Interviewer: The target is large ribosomal subunit protein eL20.

Target sequence: MDGRSDGPMKAYRVSGTAPFGSQRQPFSYDLPAEDADAATHKVYSLLGSRHRVTRRSINIESVGEIDPRTSTEPTVLHHFRDEIAAKGGLIAQAAEEE

Starting antibody Fv, with heavy (H:) and light (L:) chains each numbered sequentially: VH: EVKLVESEGGLVQPGSSMKFSCTASGFTFSYYGMAWVRQVPGKGLEWVANINFLGDNTDYLDSLKSRFIISRDNAKNILYLQMSSLKSEDTATYYCARRGHDFAMDYWGQGTTLTVSS VL: DIVMTQSQKFMSTSVGDRVSVTCKASQNIRHYLAWYQQKPGQSPKALIYSASYRASGVPDRFTGSGSGTDFTLTINNVQSEDLAYFCQQTYQPPLTFGGGTKLEIK

Co-folded model of the target and the binder:
Amino acid sequence: MDGRSDGPMKAYRVSGTAPFGSQRQPFSYDLPAEDADAATHKVYSLLGSRHRVTRRSINIESVGEIDPRTSTEPTVLHHFRDEIAAKGGLIAQAAEEE
Amino acid sequence: EVKLVESEGGLVQPGSSMKFSCTASGFTFSYYGMAWVRQVPGKGLEWVANINFLGDNTDYLDSLKSRFIISRDNAKNILYLQMSSLKSEDTATYYCARRGHDFAMDYWGQGTTLTVSS
Amino acid sequence: DIVMTQSQKFMSTSVGDRVSVTCKASQNIRHYLAWYQQKPGQSPKALIYSASYRASGVPDRFTGSGSGTDFTLTINNVQSEDLAYFCQQTYQPPLTFGGGTKLEIK
């Protein structure tokens, strides 16, 4: 039971570098988490399960709490949609070429 | 409010050592990678070094890595740059910066000037 | 090393104009491109991160576009100050800057 959190979720941005295939490349993930340690753990799990990247090969550069209105990640936008609407909507609005 | 405040600069002779500090406030310092960037008056910006949030991974401009050491004290919210064997070409304003989304430097200090003159 | 080229060092313009500042990377850096503004005697200020997203407090007259190797900062309604704009690739060390573009307001 100790170490498990039931507290409110916050939006986190976890950034670093990892080997994707033959090349080390930067990554950045926005995700809901209860604290920075939980956010970091989720990113290790995500990279391990989706990209087969070992934990030892991952370099975390930063893990920071963010305003969810600045995120473009669907899971963050959905999770915090009520907070985003209450605060006046999204901030990240410049068009990005696809 | 995010603030980064560099320590006082100085005038030193070639071959000397100097250490800059940068005191961070208004954010959880231990969550962010940090960097040093320098600028010679009237010229462009040059990246010097970066350090990850824990302080266990660093990168340096190759020409500087034998003489410059970036470090951090997360308990005191201070970023450091130890500079040794200083040369006249190290004369510049040095900026402390926080590395934000996709590693952009989203907050900068006011800068501190190092002058290396014989 | 990734070389960042801002081909125009100086651009003459007038208050109220729309100008475009360009930046070219020597290799594909995806969206890992930042733009900074620097006023004389001041530290740089973040304008754009991830090629196209405005930093906190930056007015919407600044827009960023591009990906890969060719990037543009568009400034609408230019204000009455001499200002310098720098691009930076944040893809991999060394985290190189462009040489800068200075607007000269007439």
């Amino acid at each position: 039971m100790d170490g498990r959190s039931d507290g409110p979720m916050k939006a986190y941005r976890v950034s670093g570098t990892a080997p994707f295939g033959s090349q080390r490349q930067p990554f950045s993930y926005d995700l809901p988490a209860e604290d920075a340690d939980a956010a970091t753990h989720k990113v290790y799990s995500l990279l391990g399960s989706r990209h087969r990247v070992t934990r030892r090969s991952i370099n975390i550069e930063s893990v920071g709490e963010i305003d969810p209105r600045t995120s473009t990640e669907p899971t963050v936008l959905h999770h915090f949609r009520d907070e985003i609407a209450a605060k006046g909507g999204l901030i990240a609005q410049a068009a990005e070429e696809e | 409010e995010v603030k980064l405040v560099e320590s006082e600069g100085g005038l030193v002779q070639p071959g000397s050592s100097m250490k800059f500090s940068c005191t961070a406030s208004g954010f959880t310092f231990s969550y962010y990678g940090m960097a040093w960037v320098r600028q010679v008056p009237g010229k462009g910006l040059e990246w010097v070094a970066n350090i990850n949030f824990l302080g266990d991974n660093t990168d340096y401009l190759d020409s500087l890595k034998s003489r410059f050491i970036i470090s951090r004290d997360n308990a005191k919210n201070i970023l450091y740059l130890q500079m040794s064997s200083l040369k006249s070409e190290d004369t510049a304003t040095y900026y402390c910066a926080r590395r934000g989304h996709d590693f952009a430097m989203d907050y900068w200090g006011q800068g501190t000037t190092l002058t290396v003159s014989s | 090393d990734i070389v960042m080229t801002q081909s125009q060092k100086f651009m003459s313009t007038s208050v109220g104009d729309r100008v475009s500042v360009t930046c070219k990377a020597s290799q594909n850096i995806r969206h890992y491109l930042a733009w900074y503004q620097q006023k004389p005697g001041q530290s740089p200020k973040a304008l754009i991160y991830s090629a196209s997203y405005r930093a906190s407090g930056v007015p919407d007259r600044f827009t960023g576009s591009g990906s890969g190797t060719d990037f543009t900062l568009t400034i609408n309604n230019v204000q009455s100050e001499d200002l310098a704009y720098f691009c930076q690739q944040t893809y991999q060390p060394p985290l190189t800057f462009g040489g800068g573009t200075k607007l000269e307001i007439k």

Designer: All structures and outcomes here are computed, with each change judged from a predicted interface rather than a measurement.

Interviewer: The first step puts threonine in place of L:Tyr32, which rests against the target's Pro26. Is predicted binding up, down or flat?

Designer: Down. Threonine makes no lasting contact, and the antibody shifts its position. Proline pairs well with aromatic rings, and threonine is probably too short to substitute.

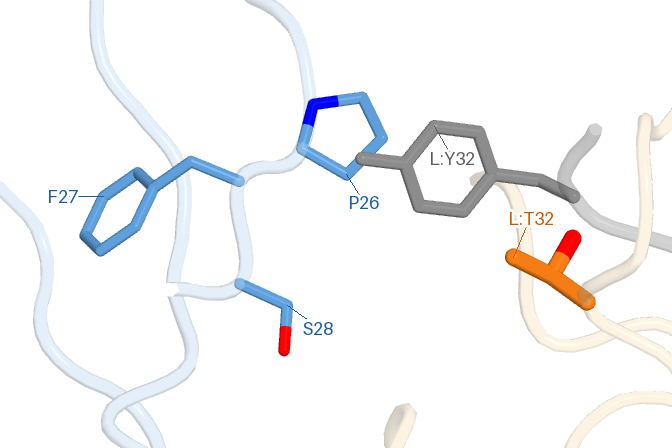
Threonine in place of L:Tyr32 near target Pro26, with the old side chain gray, the new one orange and target residues blue. Here and below, any dashes link polar atoms that lie close in one sampled model; some don't hold up in repeat predictions, and the text doesn't count them.

Interviewer: H:Asn52 hydrogen-bonds to the target's Asn59 and Ile60 backbone, and touches Glu61. Does histidine in its place hurt predicted binding?

Designer: Yes, it hurts. Histidine keeps the backbone bond but loses the one to Asn59, and H:Asn57 no longer packs there. The small amide seems to fit better.

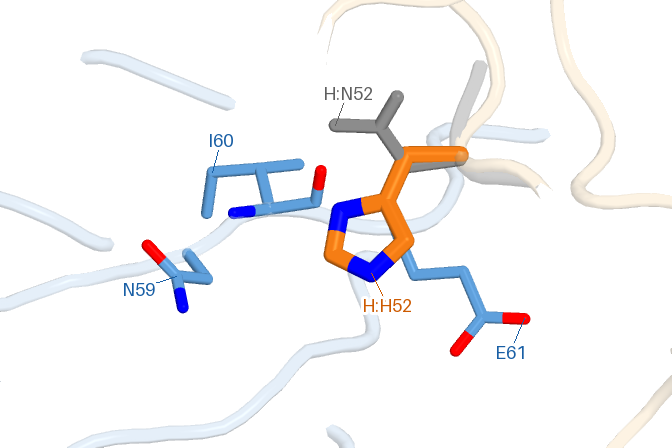
Histidine in place of H:Asn52, beside target Asn59, Ile60 and Glu61.

Interviewer: Next come leucine in place of H:Tyr31, valine in place of H:Tyr32, leucine in place of H:Asn52 and asparagine in place of H:Phe53. The old residues line the target strand from Asn59 to Gly64, H:Tyr32 only loosely. Would this strengthen the modelled grip?

Designer: No, it weakens it greatly, leaving no reliable predicted complex. Losing aromatic surface and a polar amide together may be too much, but I can't single out one replacement.

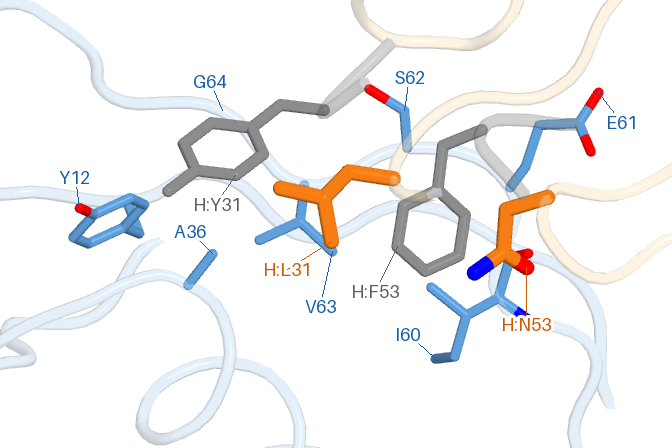
Leucine in place of H:Tyr31 and asparagine in place of H:Phe53, with target Ala36 and Ile60 through Gly64.

Interviewer: H:Gly33 makes a backbone hydrogen bond with the target's Glu61. With leucine in its place, is predicted binding up, down or flat?

Designer: Flat. Leucine leans on Glu61, but the backbone bond goes, as does the salt bridge from H:Arg99 to Glu61. Gains and losses may cancel, so the starting design stays.

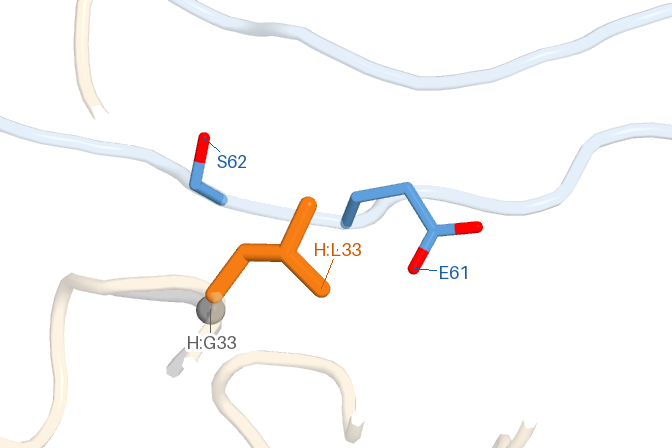
Leucine in place of H:Gly33, near target Glu61 and Ser62.

Interviewer: Does tyrosine in place of H:Asp102, which only grazes the target's Ser28, hurt predicted binding?

Designer: No, it helps, and this becomes the best design so far. Tyrosine lies against Arg13 and Ser28, while H:Gly33 and H:Arg99 gain hydrogen bonds involving Ser62. The broad ring likely fills space that aspartate left empty, and aromatic faces suit arginine's flat, charged end.

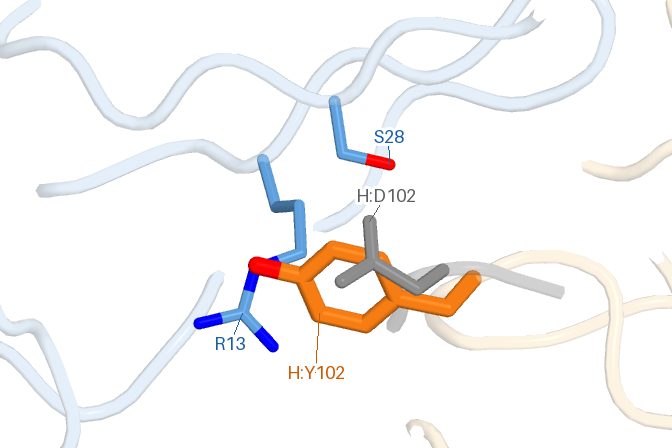
Tyrosine in place of H:Asp102, with target Arg13 and Ser28.

Interviewer: The backbone of H:Gly33 now bonds to both Glu61 and Ser62. Would glutamate in its place strengthen the modelled grip?

Designer: No, it weakens it sharply, and the binding position becomes uncertain. Since leucine was tolerated earlier, bulk alone seems an unlikely cause. I suspect repulsion from the target's Glu61.

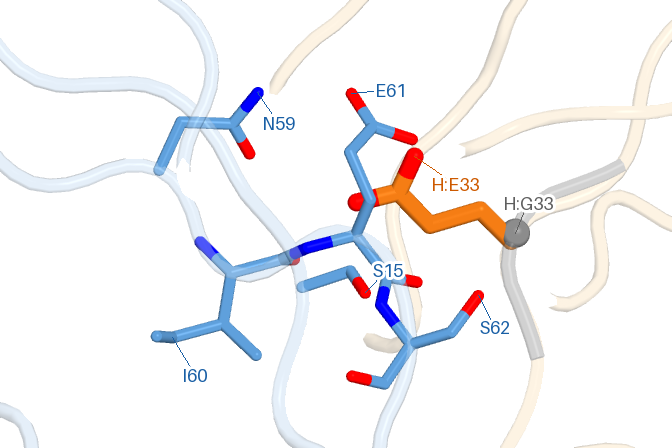
Glutamate in place of H:Gly33, overlaid on the earlier design's pose near target Glu61 and Ser62.

Interviewer: Now take valine in place of H:Tyr102, tyrosine in place of L:Arg30, isoleucine in place of L:Tyr49 and tryptophan in place of L:Tyr91. H:Tyr102 covers Arg13 and Ser28, L:Tyr91 sits on Pro26, and the others only brush the target. Is predicted binding up, down or flat?

Designer: Down. Tryptophan reaches Gln25 and Pro26, but the other new side chains hold no stable contact. Uncovering Arg13 is a plausible cost, though this step doesn't isolate it.

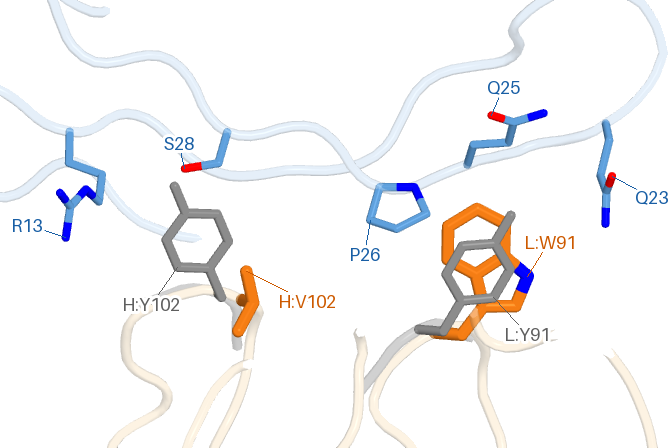
Tryptophan in place of L:Tyr91 and valine in place of H:Tyr102, with target Arg13, Gln25, Pro26 and Ser28.

Interviewer: H:His101 touches the target's Arg13 and hydrogen-bonds to it. Does phenylalanine in its place hurt predicted binding?

Designer: No, binding is essentially unchanged, so histidine stays for now. Phenylalanine contacts Arg13, Gly64 and Ile66, and L:Tyr49 picks up a bond to Arg13. That may offset the lost histidine bond and some loosening along Ile60 to Val63.

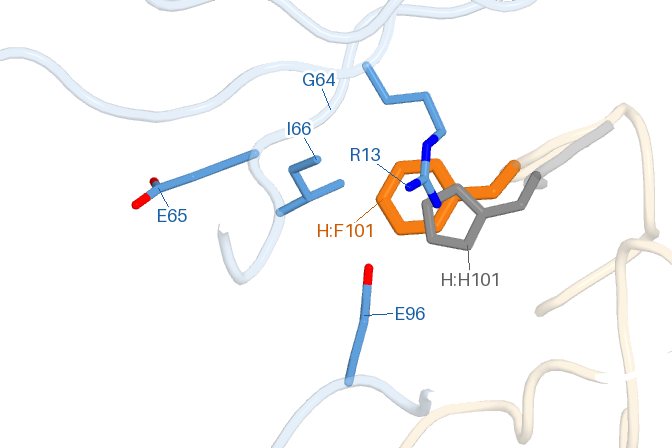
Phenylalanine in place of H:His101, with target Arg13, Gly64 and Ile66.

Interviewer: Would valine in place of L:Arg54, which touches Ala94 near the target's C-terminus, strengthen the modelled grip?

Designer: No, it stays roughly where it was, and arginine remains. Valine loses touch with the target, suggesting that this outlying contact contributes little.

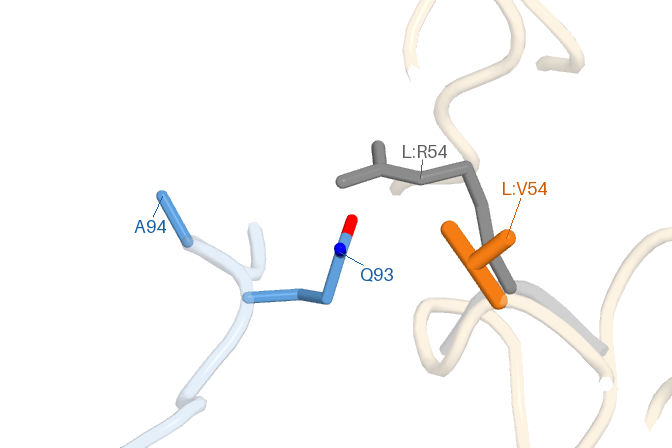
Valine in place of L:Arg54, near target Gln93 and Ala94.

Interviewer: Consider aspartate in place of H:Asn52, arginine in place of H:Tyr102, glutamate in place of H:Phe103 and histidine in place of L:Arg54. The first two contact the Asn59 stretch and Arg13 respectively, H:Phe103 spans Ser15, Gly16, Pro26 and Glu61, and L:Arg54 touches Ala94. Is predicted binding up, down or flat?

Designer: Far down, with no dependable arrangement of the complex. Acids near Glu61 and an arginine near Arg13 could all bring like charges together, but their effects can't be separated.

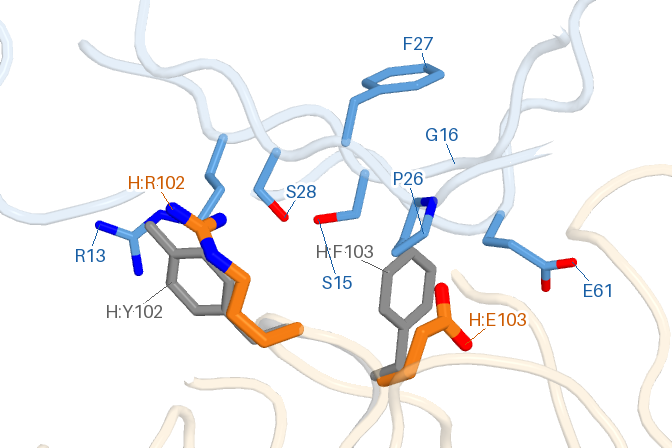
Glutamate in place of H:Phe103 and arginine in place of H:Tyr102, overlaid on the earlier design's pose near target Arg13, Pro26 and Glu61.

Interviewer: Back to H:His101 and its bond to Arg13. Does tyrosine in its place hurt predicted binding?

Designer: Yes, it hurts. Tyrosine touches the same residues as phenylalanine did and adds a hydrogen bond to the Glu65 backbone. The contacts don't explain why it fares worse.

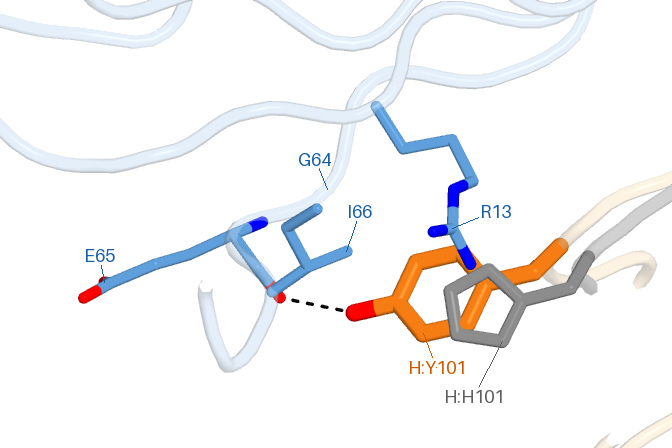
Tyrosine in place of H:His101, with target Arg13, Gly64, Glu65 and Ile66.

Interviewer: The next step has tyrosine in place of H:Phe53, lysine in place of H:Arg99, serine in place of H:Gly100 and histidine in place of H:Phe103. H:Phe53 lies along Ile60 to Val63, H:Arg99 pairs with Glu61, H:Gly100 has no firm contact, and H:Phe103 sits between Pro26 and Glu61. Would this strengthen the modelled grip?

Designer: Yes, it strengthens it, and all four carry forward. Tyrosine keeps the backbone bond to Glu61, lysine keeps the salt bridge and adds packing, and serine only skims the surface. Histidine hydrogen-bonds to Glu61 and the Gly16 backbone, while H:Asp59 no longer sits close to Glu61. Better polar matching around that acid may explain the gain, which belongs to the group.

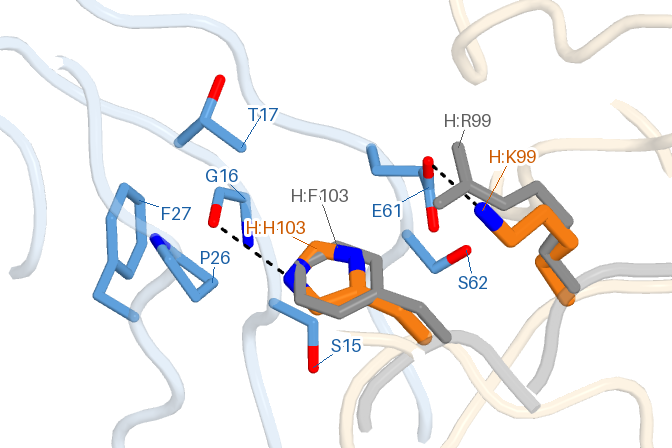
Histidine in place of H:Phe103 and lysine in place of H:Arg99, with target Ser15, Gly16 and Glu61.

Interviewer: H:Tyr31 touches Ala36 and bonds to Val63 through its backbone, and H:His101 still holds Arg13. With serine in place of H:Tyr31 and phenylalanine in place of H:His101, is predicted binding up, down or flat?

Designer: Up, making this the best design so far. The antibody shifts, serine adds a side-chain bond to the Val63 backbone, and phenylalanine settles against Arg13 and Ser62 through Gly64. H:Tyr102 now hydrogen-bonds to Arg13. Phenylalanine alone made no clear difference earlier, so its value may depend on serine or the intervening replacements.

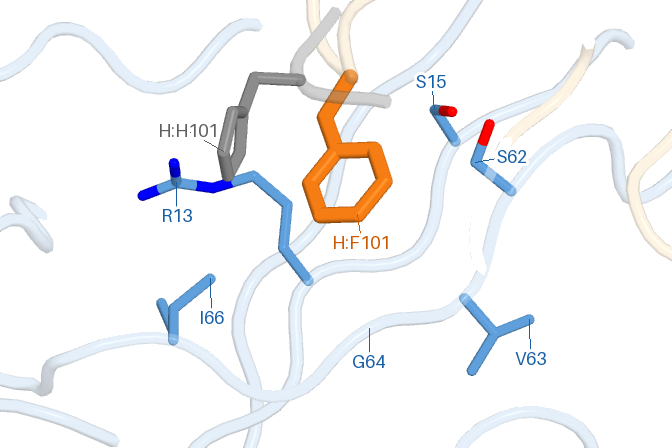
Phenylalanine in place of H:His101, with target Arg13, Ser62, Val63 and Gly64.

Interviewer: Now glutamine in place of H:Asn52, histidine in place of H:Tyr102, tyrosine in place of H:His103 and phenylalanine in place of L:Tyr91. In this pose, the old residues hydrogen-bond to Ile60, Arg13, Phe27 and Ser28, and Gln23, respectively. Does that hurt predicted binding?

Designer: Yes, badly, and no trustworthy docking emerges. Each replacement looks mild, but each moves or removes a hydrogen-bonding group, and the effects may add up.

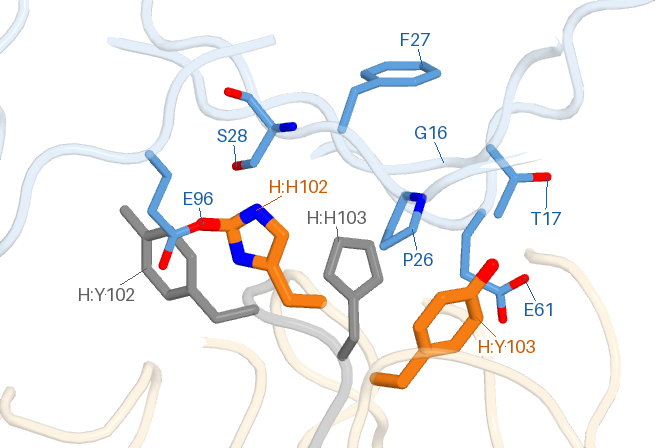
Tyrosine in place of H:His103 and histidine in place of H:Tyr102, with target Gly16, Pro26, Phe27 and Ser28.

Interviewer: Then leucine in place of H:Tyr32, aspartate in place of H:Tyr53, methionine in place of H:Tyr102 and aspartate in place of L:Thr90. H:Tyr53 covers Ile60 through Val63, H:Tyr102 holds Arg13 and Ser28, and the others make only glancing contact. Would this strengthen the modelled grip?

Designer: No, it is much weaker, again without a settled binding position. Stripping rings and adding an acid near Glu61 are likely costs, though neither is tested alone here.

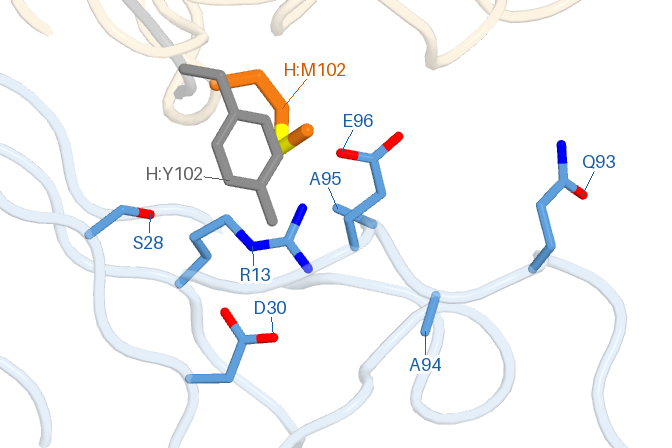
Methionine in place of H:Tyr102, near target Arg13, Ser28 and Asp30.

Interviewer: L:Tyr32 now both rests on Pro26 and bonds to its backbone. With phenylalanine in its place, is predicted binding up, down or flat?

Designer: Flat, so tyrosine stays. Phenylalanine loses the bond, keeps the Pro26 packing and touches Glu97. Together with the threonine result, this suggests the ring matters more than the hydroxyl.

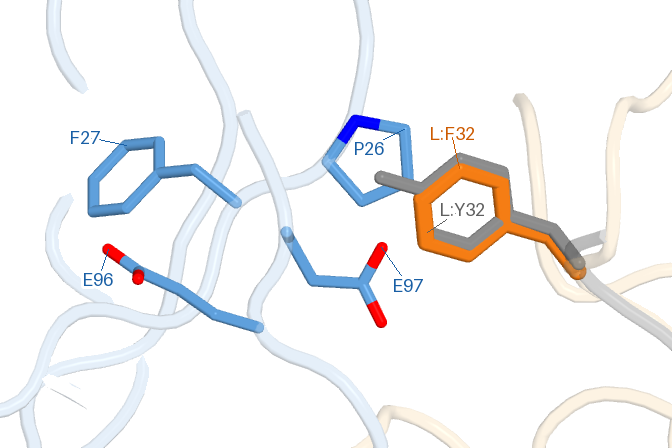
Phenylalanine in place of L:Tyr32, with target Pro26 and Glu97.

Interviewer: Does leucine in place of H:Tyr102, the residue holding Arg13 and Ser28, hurt predicted binding?

Designer: Yes, severely. Leucine hardly reaches Ser28 and loses Arg13, while the bonds from H:His103 to Ser28 and L:Tyr91 to Gln23 disappear. Hydrophobic bulk apparently can't stand in for tyrosine's flat ring and hydroxyl.

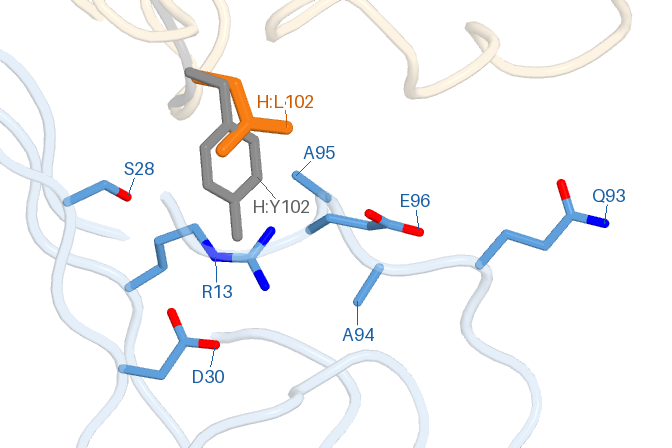
Leucine in place of H:Tyr102, near target Arg13 and Ser28.

Interviewer: Which design is best overall?

Designer: The one carrying H:Ser31, H:Tyr53, H:Lys99, H:Ser100, H:Phe101, H:Tyr102 and H:His103, with the original light chain. Its interface is confidently modelled, and it is predicted to bind far better than the start.

Final sequence: VH: EVKLVESEGGLVQPGSSMKFSCTASGFTFSSYGMAWVRQVPGKGLEWVANINYLGDNTDYLDSLKSRFIISRDNAKNILYLQMSSLKSEDTATYYCARKSFYHAMDYWGQGTTLTVSS VL: DIVMTQSQKFMSTSVGDRVSVTCKASQNIRHYLAWYQQKPGQSPKALIYSASYRASGVPDRFTGSGSGTDFTLTINNVQSEDLAYFCQQTYQPPLTFGGGTKLEIK

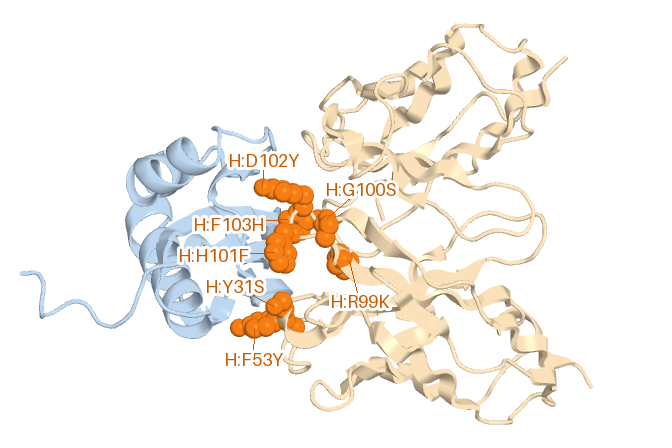
The whole final complex, with the target pale blue, the binder pale orange and side chains that differ from the start as orange spheres.

Interviewer: What does this target want from a binder?

Designer: The predictions favor tyrosine at H:102 against the target's Arg13 and Ser28, and an aromatic ring at L:32 on Pro26. Along the target strand from Asn59 to Val63, they favor asparagine at H:52 and backbone pairing through H:Ser31, H:Gly33 and H:Tyr53, with a positive charge at H:99 for Glu61. H:Phe101 and the hydrogen-bonding H:His103 complete the center, though their support comes from combined replacements. The predictions argue against acids near Glu61, aliphatic side chains at H:102, tyrosine at H:101 and changing several hydrogen-bonding residues at once.